Researcher: The target is a thioredoxin family protein from Lactiplantibacillus plantarum: MRQRLSKKTPAVLLFYQLGCRDCRQIAPQVLRSEFKNYFSQTLQIVNINTQKAENRRYLTQFKVTQTPTLIRYDHGQVTRYQGTNLTKIKHLLTEN

The starting nanobody, numbered sequentially along its chain, is: EVQLVESGGGLVQPGGSLTLSCAASGFTFSSYAAAWYRQAPGKKRELVAGISSALYAFYMDSVKGRFTISRDNAKNSVYLQMNSLRAEDTAVYYCAALNSGKRRKAYWGQGTLVTVSS

Modeller: All structures and binding outcomes here are predictions, with no experiments behind them.

Researcher: Is the binder improved by K102->R in CDR3?

Modeller: It appears not; predicted binding is about the same. Lysine has no stable contact, while arginine reaches the target's Y58, but some packing is lost elsewhere. The start remains the baseline.

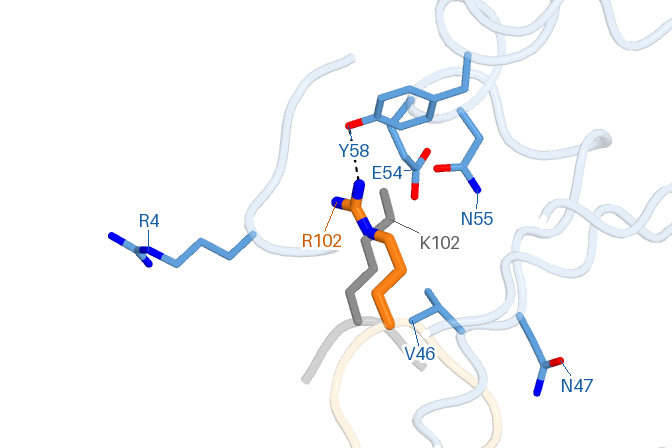
K102->R near target Y58 and N55, with the old side chain gray, the new one orange and target residues blue. Only one of the repeated predictions is pictured each time, with dashes for its possible hydrogen bonds; the text counts only contacts that most of the models share.

Researcher: Is K102->I an improvement over the baseline?

Modeller: Yes, a predicted improvement, and it is kept. Isoleucine also lies against target Y58, and binder S100 gains a backbone hydrogen bond with target N47. A compact hydrophobic side chain probably suits that aromatic patch better than a long, charged one.

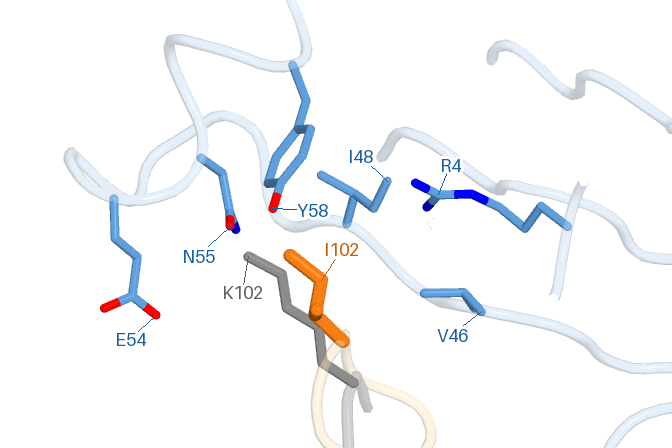
K102->I near target V46, I48 and Y58.

Researcher: How is binding affected by I51->L in CDR2 with A106->W in CDR3?

Modeller: Very negatively, in the prediction. Either residue at 51 only grazes target L31. Alanine 106 sits against target Y38 and F39, whereas tryptophan meets F35 and Y38, and binder S100 loses its backbone bond. The large ring may crowd the loop, though the pair leaves the cause open.

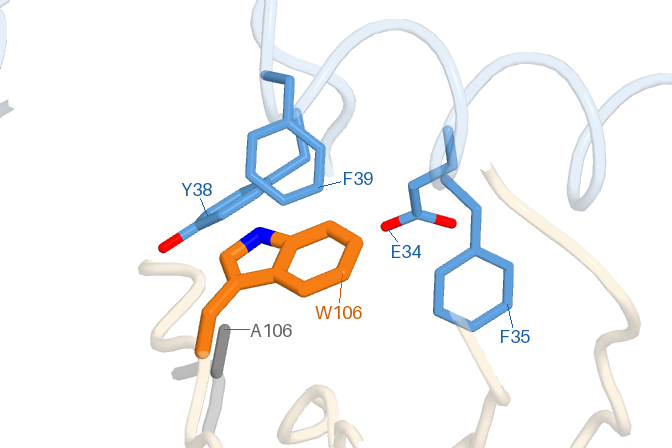
A106->W beside target F35, Y38 and F39.

Researcher: Do G50->R in CDR2 and L98->Y in CDR3 reduce affinity?

Modeller: Yes, predicted affinity falls sharply, and the binder cannot be placed reliably. In the baseline, G50 is close to target L31, and L98 nestles among target E34, F35 and Y38. Both mutations add bulk where room may be scarce.

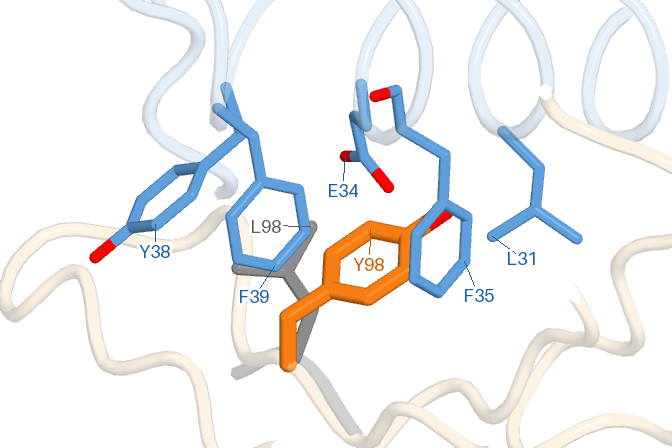
L98->Y laid onto the earlier design's pose, near target E34, F35 and Y38.

Researcher: Is the binder improved by K105->Y in CDR3?

Modeller: It appears so in the model, and this becomes the baseline. Both side chains merely brush target Y38, so their contacts don't explain the gain. Binder I102 now also reaches target I48, suggesting an indirect effect on the loop.

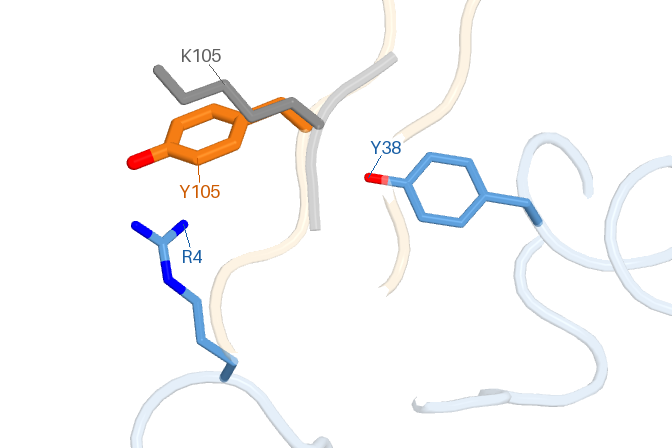
K105->Y near target R4 and Y38.

Researcher: Is S100->T with A106->G, both in CDR3, an improvement over that baseline?

Modeller: No, it is predicted to be a setback. Threonine loses serine's hydrogen bond to target E34. Glycine trades alanine's packing against target Y38 and F39 for a backbone hydrogen bond to Y38. This step cannot separate their effects.

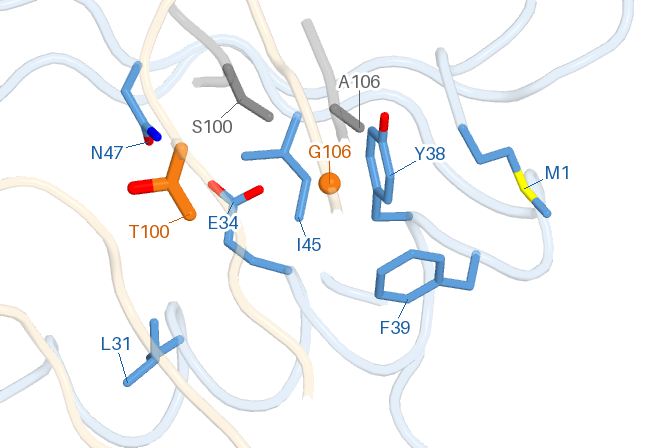
S100->T and A106->G with target E34, Y38, F39 and N47.

Researcher: How is binding affected by F58->N in CDR2 with R104->G in CDR3?

Modeller: Predicted binding is much worse, with no dependable arrangement of the complex. The binder's F58 covers target P28, L31, R32 and F35, and its R104 leans on target Y38 and Q44. The smaller replacements presumably give up much of that surface.

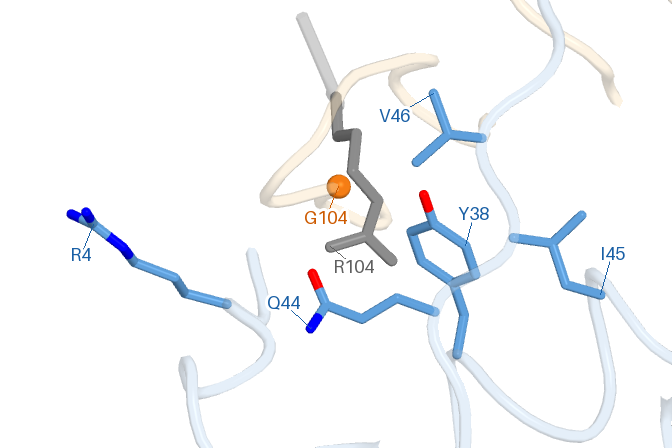
R104->G near target Y38, Q44 and I45.

Researcher: Does S100->T alone reduce affinity?

Modeller: Yes, modelled affinity decreases. Threonine gains a hydrogen bond to target N47 and contact with F35, but loses the bond to E34, and nearby packing rearranges. Its extra methyl group may fit awkwardly here.

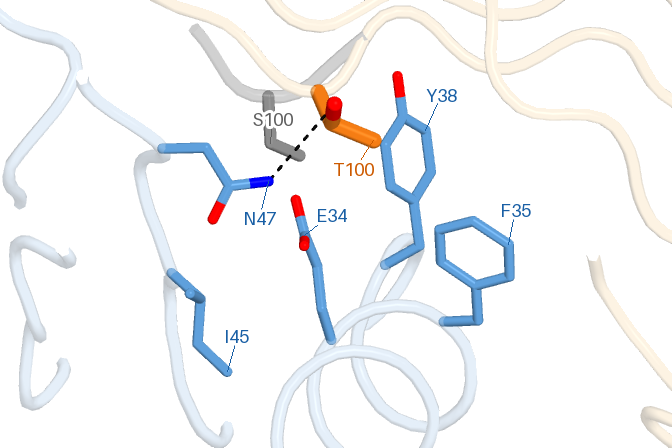
S100->T among target E34, F35 and N47.

Researcher: Is the binder improved by Y59->E in CDR2?

Modeller: It appears not; computed binding worsens. Tyrosine makes no lasting target contact, and glutamate only skims target R32. Binder A96 and I102 lose contact with target F39 and I48 respectively, so the tyrosine may support the interface indirectly.

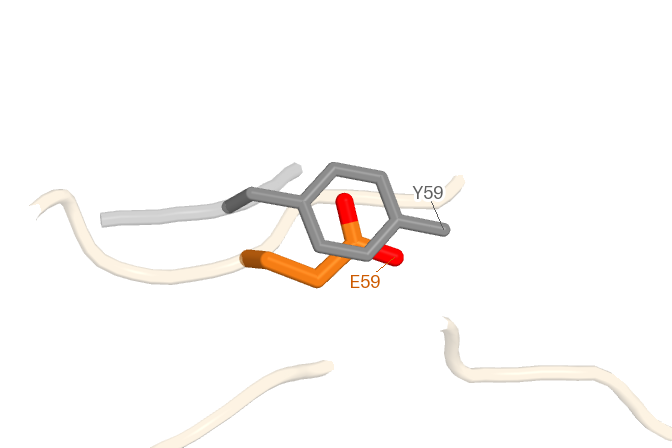
Y59->E, with no target residue close enough to draw.

Researcher: Is G101->Q with A106->W, both in CDR3, an improvement over the baseline?

Modeller: No, it is a large predicted setback, and no reliable binding geometry emerges. Glycine 101 lies close to target V46 and N47, and alanine 106 against target Y38 and F39. Enlarging either could keep the loop from settling.

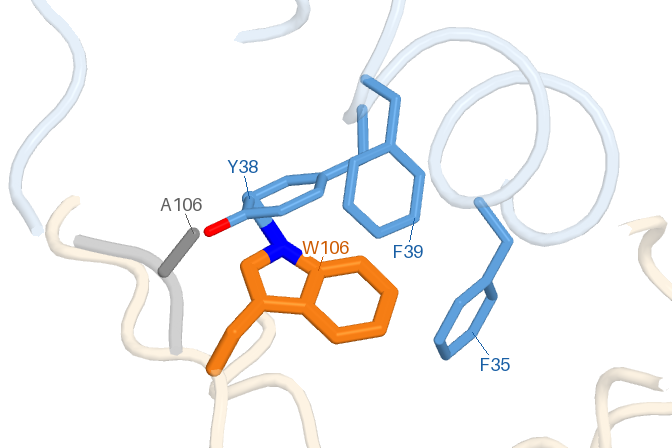
A106->W with target F35, Y38 and F39.

Researcher: How is binding affected by G101->Q alone?

Modeller: Very negatively, the model predicts, so this mutation is damaging by itself. Glutamine makes only glancing contact with target V46, N47 and K52, while its neighbours S100 and I102 lose packing against target E34 and I48. The loop may need a backbone shape that glycine adopts most easily.

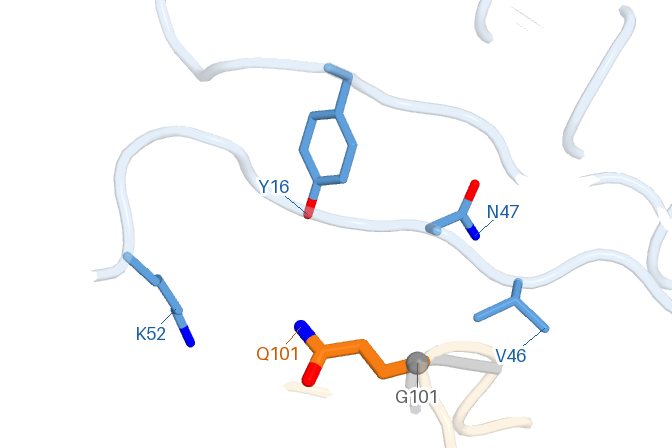
G101->Q near target V46, N47 and K52.

Researcher: Do A34->L in CDR1 and A106->G reduce affinity?

Modeller: No, predicted affinity increases, and both join the baseline. Position 34 hardly meets target F35 before or after. Glycine 106 again swaps packing for a backbone bond to target Y38. Binder S100 leaves target E34 and bonds to N47, binder G101 pairs with that asparagine's backbone, and binder I102 adds target V46. CDR3 seems to settle along the target's strand, though neither mutation can take sole credit.

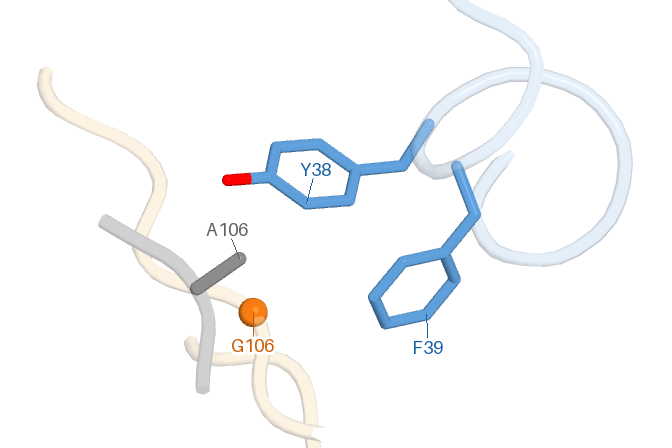
A106->G beside target Y38 and F39.

Researcher: Is this new baseline improved by S100->T?

Modeller: It appears not; predicted binding worsens. Serine's hydrogen bond to target N47 disappears, as does binder G101's backbone bond to the same residue. Threonine retains a hydroxyl, so its branching is the likely problem in both backgrounds.

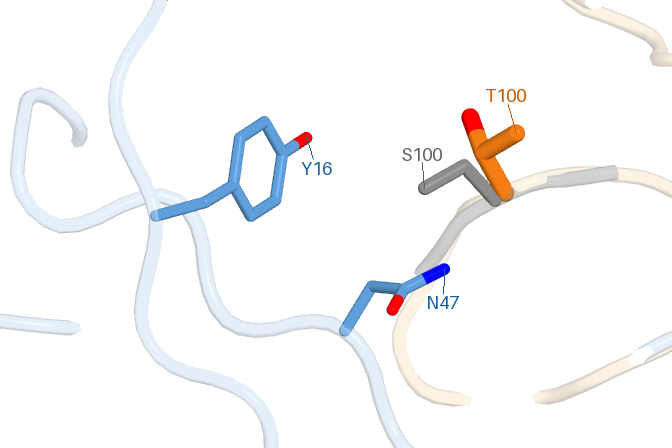
S100->T near target Y16 and N47.

Researcher: Is A57->T in CDR2 an improvement over the baseline?

Modeller: No, it is predicted to be on par, and is not kept. Either residue scarcely reaches target P28. Binder S52 regains contact with target L31, without evident benefit.

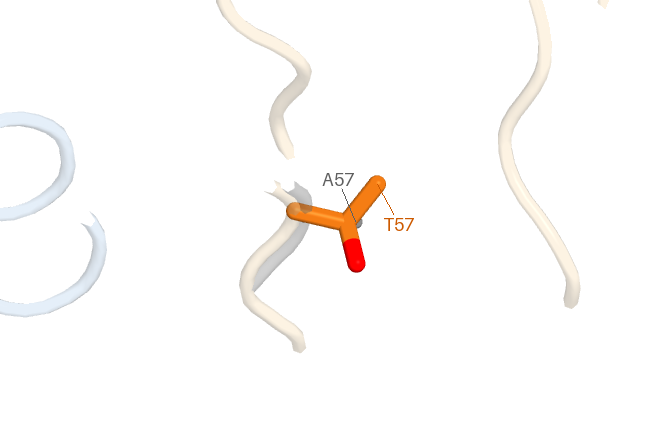
A57->T, with no target residue near enough to show.

Researcher: How is binding affected by G101->T?

Modeller: Negatively, by a wide predicted margin. Threonine loses glycine's backbone bond with target N47, and binder I102 and R104 lose packing against target Y58 and Y38. New contacts with target R2 and R4 apparently cannot compensate.

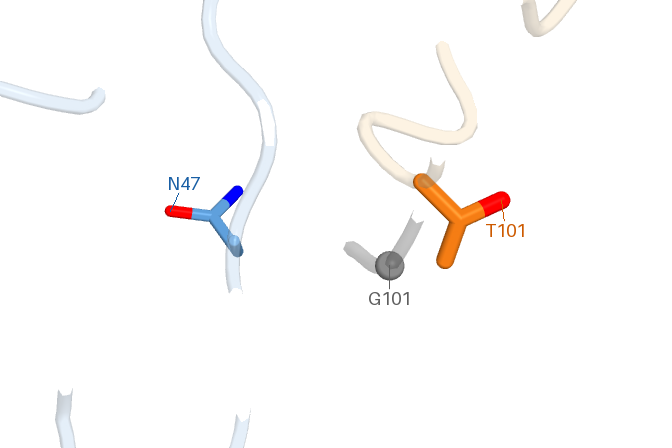
G101->T beside target N47.

Researcher: Do L34->I and G101->Y reduce affinity?

Modeller: Yes, affinity is expected to decrease. Position 34 stays marginal to target F35. Tyrosine loses the backbone bond with target N47, and binder R104 loses its salt bridge to target E34 and its contacts with Y38 and I45. That resembles the other glycine replacements, though L34->I may contribute.

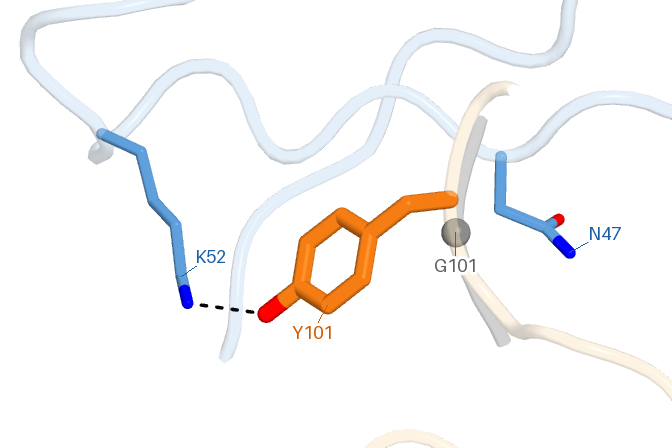
G101->Y near target N47 and K52.

Researcher: Is the binder improved by Y56->F with F58->H, both in CDR2?

Modeller: It appears not; predicted binding worsens greatly, and the binder shifts on the target. Position 56 moves from target R24 to L31. Histidine 58 keeps target R32 but loses L31 and F35. A smaller, more polar ring probably covers that hydrophobic patch poorly, but the two mutations are not separated.

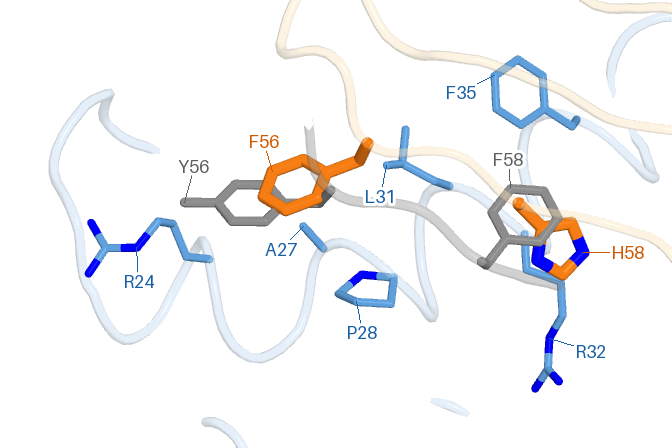
Y56->F and F58->H with target R24, L31, R32 and F35.

Researcher: Which design is best overall?

Modeller: The one carrying A34->L, K102->I, K105->Y and A106->G. It is predicted to bind far better than the start, with moderate confidence in its interface. Its sequence is: EVQLVESGGGLVQPGGSLTLSCAASGFTFSSYALAWYRQAPGKKRELVAGISSALYAFYMDSVKGRFTISRDNAKNSVYLQMNSLRAEDTAVYYCAALNSGIRRYGYWGQGTLVTVSS

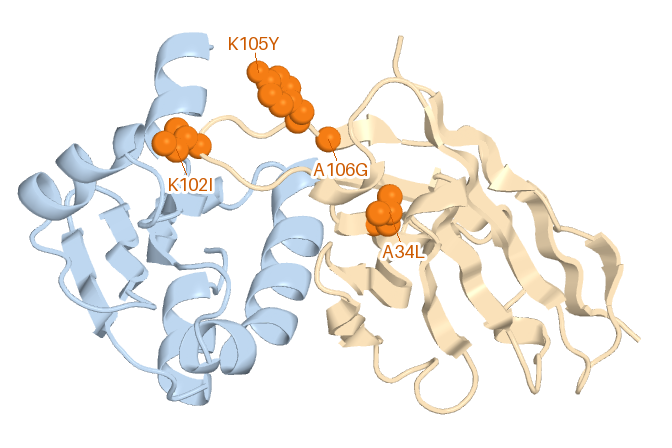
The final complex, with the target pale blue, the binder pale orange and side chains that differ from the start as orange spheres.

Researcher: What does this target want from a binder?

Modeller: The predictions favor hydrophobic and aromatic cover over its helical residues L31, F35, Y38 and F39. Binder A33, A35, Y37, L47, F58 and L98 surround target F35, while binder A96 and W108 meet target F39.

They also favor CDR3 lying along the target strand from I45 to I48. That calls for serine at 100 and glycine at 101 to hydrogen bond with target N47, and a hydrophobic isoleucine at 102 against target V46, I48 and Y58. Binder R104 adds a salt bridge to target E34. Tyrosine at 105 helps, apparently indirectly, and glycine at 106 is favored together with leucine at 34.

The clearest things to avoid are replacing binder G101, threonine at 100 and glutamate at 59. Tryptophan at 106, added bulk at 50 and 98, and polar replacements for F58 also look unfavorable, though that evidence comes only from paired mutations.